# Side-chain recognition between a minibinder and a lipoprotein

The target was a lipoprotein, or possibly one domain of it: MKTLKITFLLSAFVLFISCSKDEDTFARVTVNGTQLTASPSDFTVGDRSDFNGDVDASFTGNGGTATRKFSWNNNLSTADYNADVTLAREGSFRIIVEDSEGVIVLDRSIQGGTEPDSISGVTDAGASGIWVVTIEVVNFKGDGSFSLSEGD

The starting minibinder was: DEFREKVEEYLRMKMRAYRLVRKLRRSGLYDDYIRRLIHDYLYRRLRDFLDFAERRLSPDDFRDFEEDVLRRFRRFLEAV

Here is the predicted structure of the unmutated complex.
Amino acid sequence: MKTLKITFLLSAFVLFISCSKDEDTFARVTVNGTQLTASPSDFTVGDRSDFNGDVDASFTGNGGTATRKFSWNNNLSTADYNADVTLAREGSFRIIVEDSEGVIVLDRSIQGGTEPDSISGVTDAGASGIWVVTIEVVNFKGDGSFSLSEGD
Amino acid sequence: DEFREKVEEYLRMKMRAYRLVRKLRRSGLYDDYIRRLIHDYLYRRLRDFLDFAERRLSPDDFRDFEEDVLRRFRRFLEAV
């Protein structure tokens, strides 16, 4: 056997990489190609040329829990958002967005196994500048994505 | 894992299309012709994704997977 993926087909490689920390479950959040850790990254999404300054996040888990934060530069007062989960049978996803003054402009959740299993819309209006995005998954078993872009 | 990667790729494609549509709407460029082009593109991506899943899943598992994906896709098309 060359790898640990025999018994845990597609997820085993990720668990093997993180085995020093989590034994049975995992949750992973990737934003614009970068996997986030529990410690905040110093990067701000809007300072990169890829993704045209937009947020393209994905998340996956086999029952794990994670909270991840990152900053996003929004030159406008609102943002367009969309989130969608596929194969989410249990657990939850939550997105919290705070404007440049720390005011919450979005706080929405998707519960696995129940409706709604997707959300979209426009945030409340807030102060432009550096916005803080928190992605929380709890006992999350499934795959999903989340998107932000400048609104109005 | 190839299957999870394809699921993530499909979901990201939908999110990118959603963002494009929002930008086109704000600029006044989203008319029936452009909407049809985008919807045709989305249907092709859906077909490719479901064909991939059909080759990887048992018939019973694929039926459940397909029902879930199609339900979400129909709802997504209402947003674009």
């Amino acid at each position: 056997m060359k790898t640990l993926k025999i018994t845990f087909l597609l997820s085993a490689f990720v668990l093997f990489i993180s085995c020093s920390k989590d034994e049975d479950t995992f949750a992973r959040v990737t934003v614009n190609g970068t996997q986030l850790t529990a410690s905040p990254s110093d990067f701000t999404v809007g300072d990169r040329s890829d993704f045209n300054g937009d947020v393209d996040a994905s998340f996956t888990g086999n029952g794990g829990t994670a909270t991840r934060k990152f900053s996003w530069n929004n030159n406008l007062s609102t943002a367009d958002y969309n989130a969608d989960v596929t194969l989410a049978r249990e657990g939850s996803f939550r997105i919290i967005v705070e404007d440049s003054e720390g005011v919450i402009v979005l706080d929405r959740s998707i519960q696995g196994g129940t409706e709604p299993d997707s959300i979209s819309g426009v945030t409340d209006a807030g102060a432009s500048g550096i916005w803080v995005v928190t992605i929380e998954v709890v006992n999350f078993k499934g795959d999903g994505s989340f998107s932000l872009s400048e609104g109005d | 894992d190839e299957f999870r990667e394809k699921v993530e790729e499909y979901l990201r494609m939908k999110m990118r299309a959603y963002r494009l549509v929002r930008k086109l709407r704000r600029s006044g460029l989203y008319d029936d012709y452009i909407r049809r082009l985008i919807h045709d593109y989305l249907y092709r991506r859906l077909r490719d994704f479901l064909d991939f899943a059909e080759r990887r899943l048992s018939p019973d598992d694929f039926r459940d997977f397909e029902e879930d994906v199609l339900r979400r896709f129909r709802r997504f098309l209402e947003a674009v």

All structures and effects on binding were computational predictions, not measurements.

## Arg4→His + Arg16→Leu + Tyr18→Ser

With Arg4→His + Arg16→Leu + Tyr18→Ser, predicted binding was weaker than for the starting design, which remained the reference. On the binder's first helix, Arg4 had engaged target Thr60 and Asp143, Arg16 had paired with target Asp56, and Tyr18 had rested on target Asn82 and Ser120. The variant could not be placed reliably, and no single loss could be blamed.

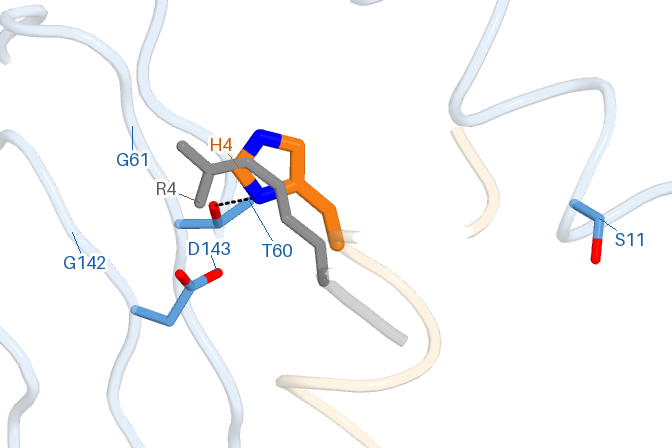
Arg4→His near target Thr60 and Asp143, with the old side chain gray, the new one orange and target residues blue. Here and below, any dashes link polar atoms that lie close in one sampled model; the text goes by what most predictions agree on, which may be fewer bonds.

## Arg12→Phe

Arg12→Phe made predicted binding much stronger and gave the new reference. Arginine had touched only target Asp56, without forming a salt bridge, whereas the ring spread across the target strand residues Asp56, Ala57, Ser58 and Ser145. The pose shifted, and binder Glu8 traded an unfavorable approach to target Asp143 for a hydrogen bond to target Ser58. These short target side chains probably offered a shallow platform suited to a flat ring.

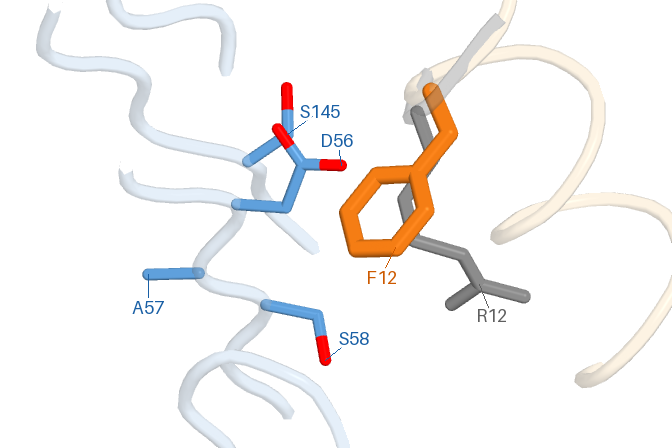
Arg12→Phe beside target Asp56, Ala57, Ser58 and Ser145.

## Phe3→Trp + Phe12→Glu + Asp64→Phe

Phe3→Trp + Phe12→Glu + Asp64→Phe was predicted to be severely damaging, and no dependable pose emerged. Binder Phe3 and Asp64 had lacked steady target contacts, so suspicion fell on position 12, where a carboxylate replaced the ring beside target Asp56.

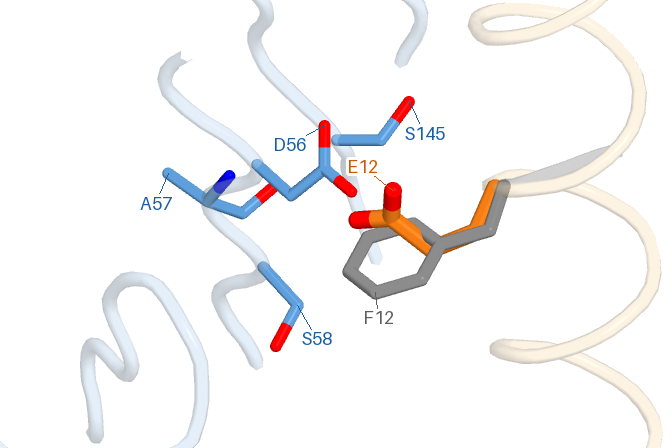
Phe12→Glu overlaid on the reference pose, near target Asp56 and Ser58.

## Lys23→Tyr

The Lys23→Tyr variant was inferior by the score. Lysine had formed a salt bridge with Asp54 in a target loop, while tyrosine found no lasting partner. Binder Phe12 also lost contact with target Asp56, so the cost may have reflected packing as well as charge.

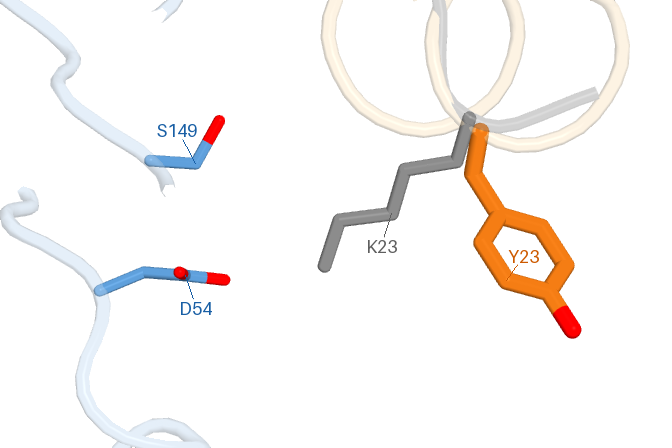
Lys23→Tyr near target Asp54 and Ser149.

## Arg26→Ser + Asp64→Val + Asp68→Ala

Predicted binding was far weaker after Arg26→Ser + Asp64→Val + Asp68→Ala, and the binder's placement became uncertain. Arg26 had bridged to target Asp80 and Asp152 and lain against Gly151, whereas neither binder aspartate had held a steady contact. Serine, short and neutral, probably could not replace those ion pairs.

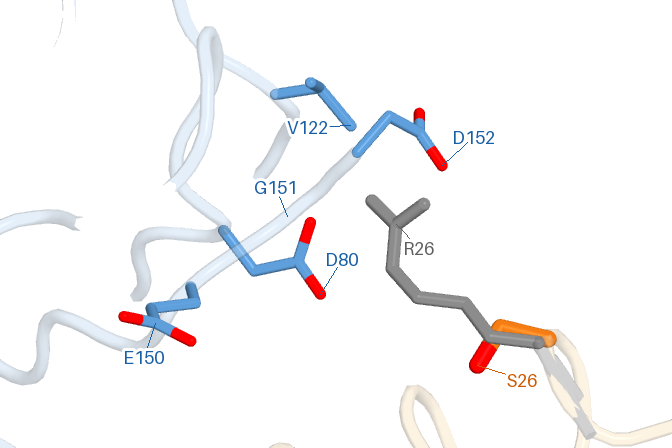
Arg26→Ser overlaid on the reference pose, near target Asp80, Gly151 and Asp152.

## Asp1→Gln + Arg19→Met + Arg22→Phe

Together, Asp1→Gln + Arg19→Met + Arg22→Phe were predicted to be strongly deleterious. Binder Asp1 had only grazed the target, but Arg19 had paired with target Asp54 and Asp56, and binder Arg22 with target Asp80. Setting nonpolar groups opposite these acids plausibly explained why no convincing complex formed.

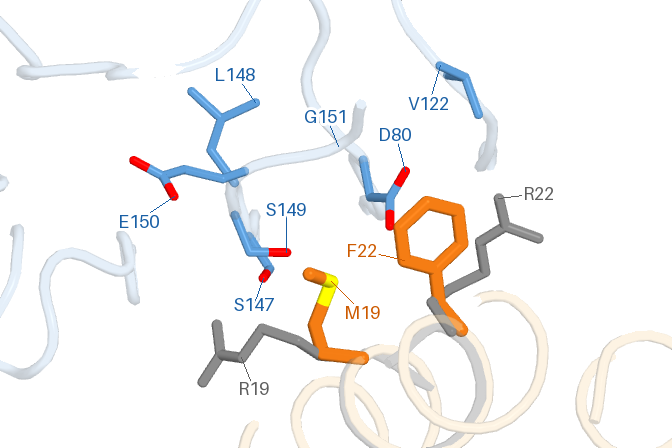
Arg19→Met + Arg22→Phe overlaid on the reference pose, near target Asp80, Ser147 and Ser149.

## Lys14→Met + Tyr18→Arg + Arg75→Ala

Lys14→Met + Tyr18→Arg + Arg75→Ala was far inferior by the score and left the pose unresolved. The mutations removed the charges that had linked binder Lys14 to target Asp84 and binder Arg75 to target Glu115, along with the ring lying on target Asn82 and Ser120. Their separate costs were unknown.

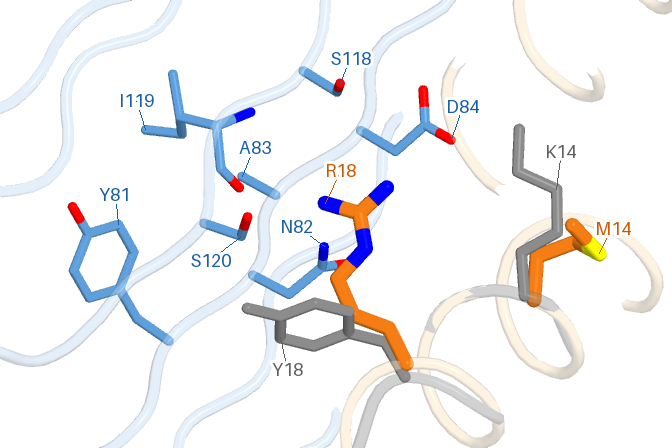
Lys14→Met + Tyr18→Arg overlaid on the reference pose, near target Asn82, Asp84 and Ser120.

## Phe12→Glu

On its own, Phe12→Glu greatly weakened predicted binding, leaving no reliable pose. This mutation was therefore sufficient to account for the earlier triple variant containing it. Glutamate presumably sacrificed the ring's broad contact and was also repelled by target Asp56.

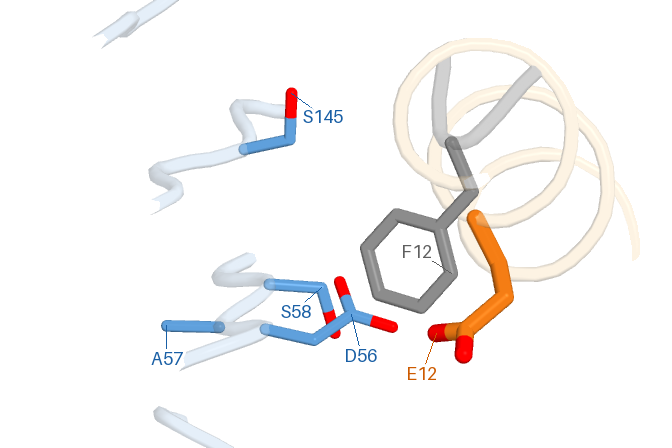
Phe12→Glu beside target Asp56, Ala57, Ser58 and Ser145.

## Arg19→Ser

Arg19→Ser was predicted to be highly damaging, with no well-defined complex. Besides its salt bridges to target Asp54 and Asp56, the arginine had hydrogen-bonded to the target's Val55 backbone and Ser147 and leaned on Ser149. A guanidinium group can serve several acceptors at once, and serine likely lacked both the reach and the charge to substitute.

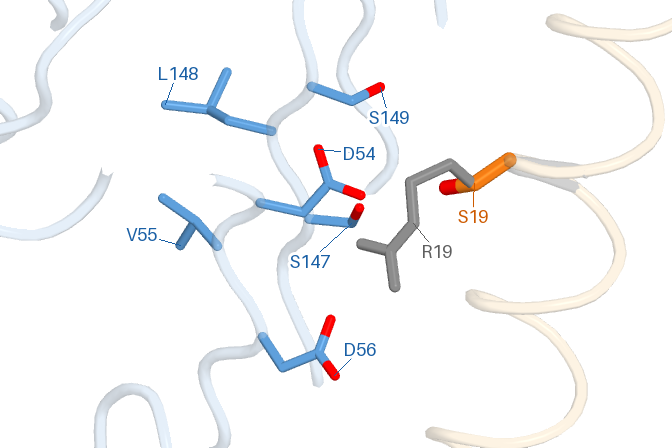
Arg19→Ser overlaid on the reference pose, near target Asp54, Val55 and Asp56.

## Leu11→Asn + Arg16→Val + Lys23→Tyr

For Leu11→Asn + Arg16→Val + Lys23→Tyr, predicted binding was much weaker and the pose indeterminate. Binder Leu11 had covered target Asp143 and Gly144, while the two basic residues had paired with target Asp56 and Asp54. The decline exceeded that from Lys23→Tyr alone, suggesting an added cost at position 11, 16 or both.

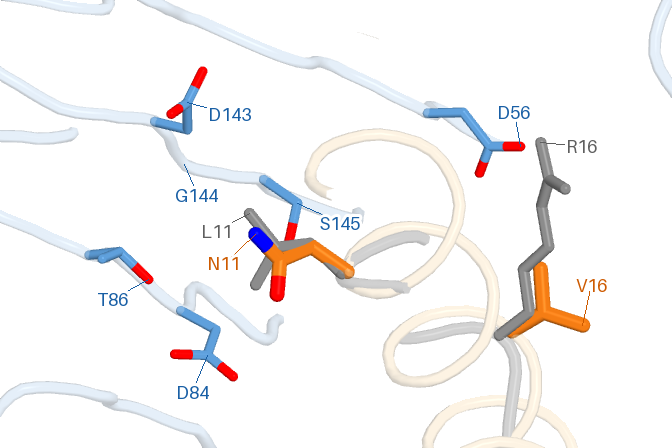
Leu11→Asn + Arg16→Val overlaid on the reference pose, near target Asp56, Asp143 and Gly144.

## Leu11→Arg + Arg22→Met + Asp64→Glu

Leu11→Arg + Arg22→Met + Asp64→Glu was far superior by the score, and all three mutations entered the reference. In a shifted pose, binder Arg11 lay against target Asp84 and Ser145 and formed a salt bridge with Asp143. Binder Met22 retained contact with target Asp80 without the ion pair, and binder Glu64 had no steady partner. A positive charge between two target acids was the likeliest benefit, although this variant did not isolate it.

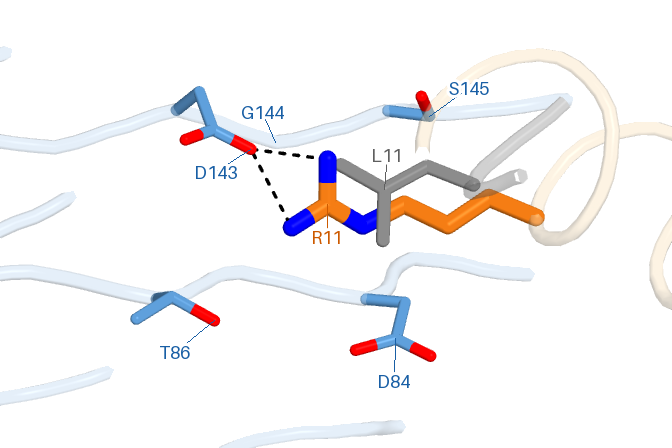
Leu11→Arg among target Asp84, Asp143 and Ser145.

## Arg4→Glu + Val7→Ala + Arg71→Lys

The combination Arg4→Glu + Val7→Ala + Arg71→Lys was predicted to be deleterious. Binder Glu4 gained a hydrogen bond to target Thr60, and position 7 had no steady contact before or after. On the third helix, Arg71 had spanned target Glu115 and Asp117, but lysine reached only Glu115. That loss, or the added negative charge near an acidic surface, may have outweighed the gain.

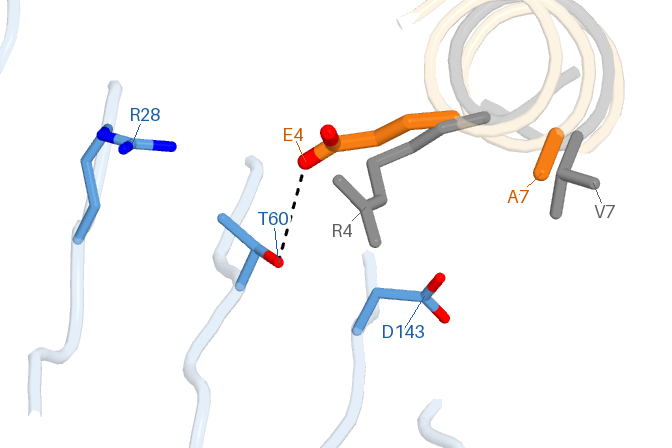
Arg4→Glu + Val7→Ala near target Arg28, Thr60 and Asp143.

## Arg11→Tyr

Arg11→Tyr left predicted binding far weaker. Tyrosine touched target Asp84, Asp143, Gly144 and Ser145 and hydrogen-bonded to Thr86, but the salt bridge to Asp143 disappeared. At this acidic site, complementary charge apparently mattered more than extensive packing.

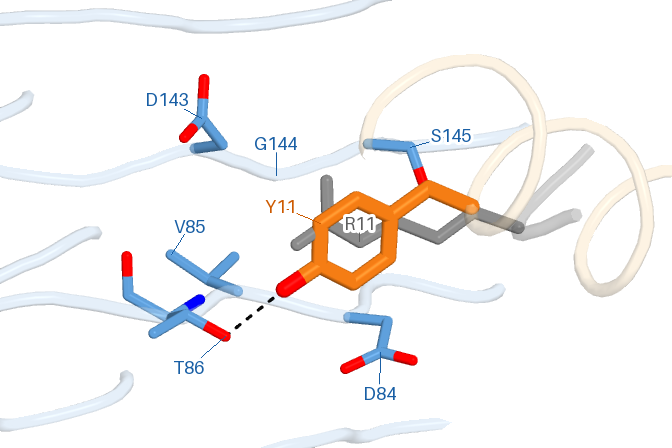
Arg11→Tyr among target Asp84, Thr86 and Asp143.

## Tyr18→Glu

By the score, Tyr18→Glu was markedly inferior. The ring had rested on target Asn82 and Ser120, with a hydrogen bond to the Gly121 backbone. Glutamate hydrogen-bonded to the first two but lost the packing, and binder Arg19 and Arg71 each lost a salt bridge. Polar contacts seemed a poor exchange for the aromatic surface.

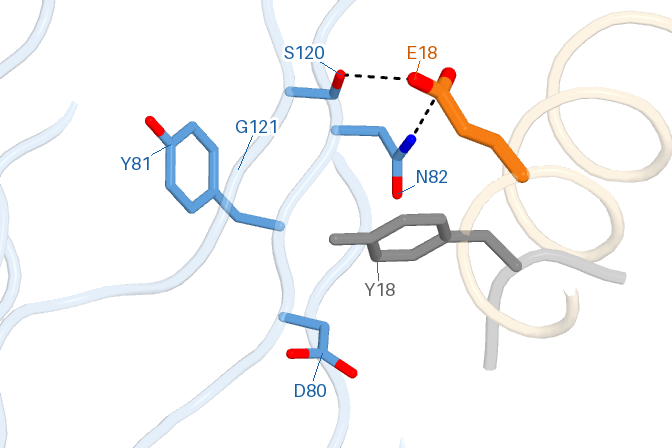
Tyr18→Glu beside target Asn82, Ser120 and Gly121.

## Phe12→Met + Met22→Arg + Arg75→Ala

Phe12→Met + Met22→Arg + Arg75→Ala gave weaker predicted binding. Binder Arg22 recovered its salt bridge to target Asp80, but Met12 kept only target Asp56 of the ring's partners, and Ala75 could not pair with target Glu115 and Asp117. The restored ion pair evidently did not offset the other changes.

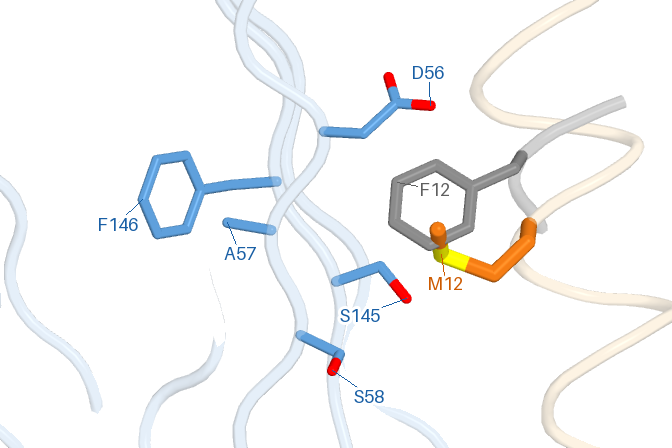
Phe12→Met beside target Asp56, Ala57 and Ser145.

## Met15→Phe + Asp60→Tyr + Ala79→Glu

Met15→Phe + Asp60→Tyr + Ala79→Glu was predicted to be beneficial and became the reference. Binder Phe15 covered the same target strand segments as methionine, Asn82 to Asp84 and Ser145 to Ser147, perhaps more snugly because a ring is flat and rigid. Binder Glu79 settled against target Ser120, while binder Tyr60 made no steady contact. Elsewhere, binder Arg11 gained a salt bridge to target Asp84, and binder Arg16 and Arg75 each lost one. No mutation could be credited alone.

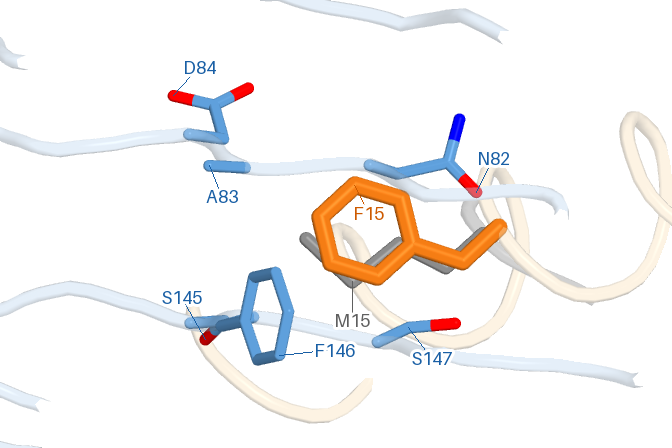
Met15→Phe over target Asn82 to Asp84 and Ser145 to Ser147.

## Phe12→Ile + Lys23→Arg + Glu79→Lys

After Phe12→Ile + Lys23→Arg + Glu79→Lys, predicted binding was much weaker. Binder Ile12 lost the ring's contacts with target Asp56 and Ser145, Lys79 merely brushed target Ser120, and position 23 had no steady partner in either form. The branched isoleucine may have been too short, suggesting that hydrophobicity alone was insufficient.

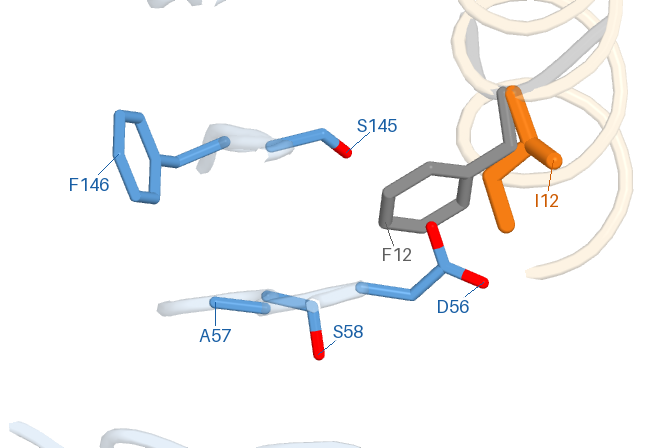
Phe12→Ile beside target Asp56 and Ser145.

## Arg11→Gln + Phe15→Met + Tyr18→Gln

Arg11→Gln + Phe15→Met + Tyr18→Gln was predicted to be severely deleterious, and no trustworthy pose remained. Methionine had served at position 15 before, so the glutamines were the likelier cause. One removed the charge between target Asp84 and Asp143, and the other removed the ring on target Asn82 and Ser120.

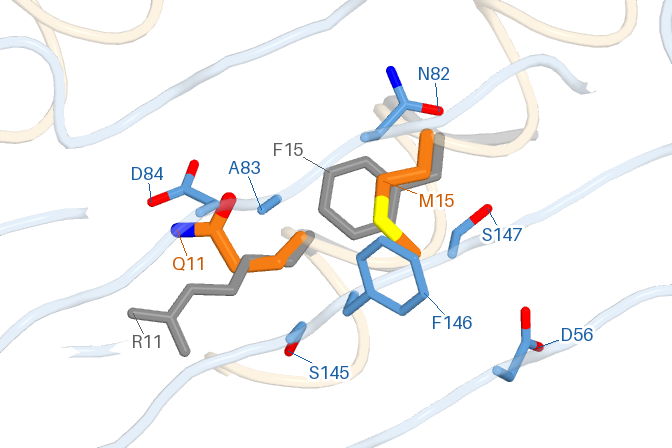
Arg11→Gln + Phe15→Met overlaid on the reference pose, near target Asn82, Asp84 and Ser145.

## What the predictions favored

The best design carried Leu11→Arg + Arg12→Phe + Met15→Phe + Arg22→Met + Asp60→Tyr + Asp64→Glu + Ala79→Glu. It had a confidently modelled interface and far stronger predicted binding than the start.

Its sequence was: DEFREKVEEYRFMKFRAYRLVMKLRRSGLYDDYIRRLIHDYLYRRLRDFLDFAERRLSPYDFREFEEDVLRRFRRFLEEV

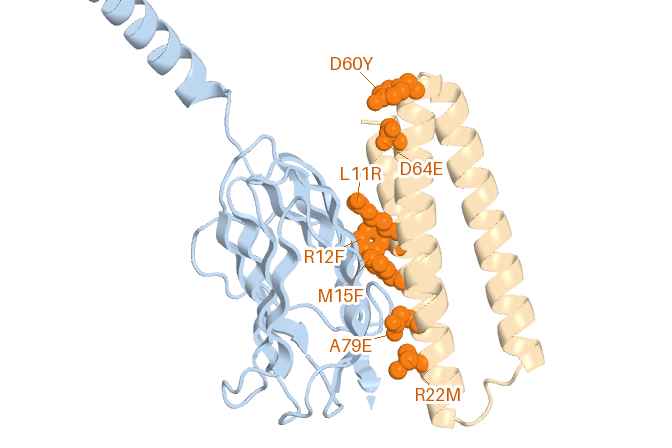
The final complex, with the target pale blue, the binder pale orange and side chains differing from the start as orange spheres.

The predictions favored a first helix that laid aromatic rings across the target's strands and directed positive charges at the surrounding acids. Single mutations gave the clearest support to four binder residues: Phe12 over target Asp56 and Ser145, Tyr18 on target Asn82 and Ser120, Arg11 between target Asp84 and Asp143, and Arg19 at target Asp54 and Asp56.

Evidence from combined mutations was less direct. It pointed to phenylalanine or methionine at binder position 15, basic residues at 14 and 26, and arginines at 71 and 75 facing the target's Glu115 to Asp117 loop. Binder Arg72 also engaged that loop but was never varied, and position 22 could do without a charge. The changes to avoid were acidic side chains at 12 or 18, loss of the ring at 12, and neutral replacements for the arginines at 11 and 19.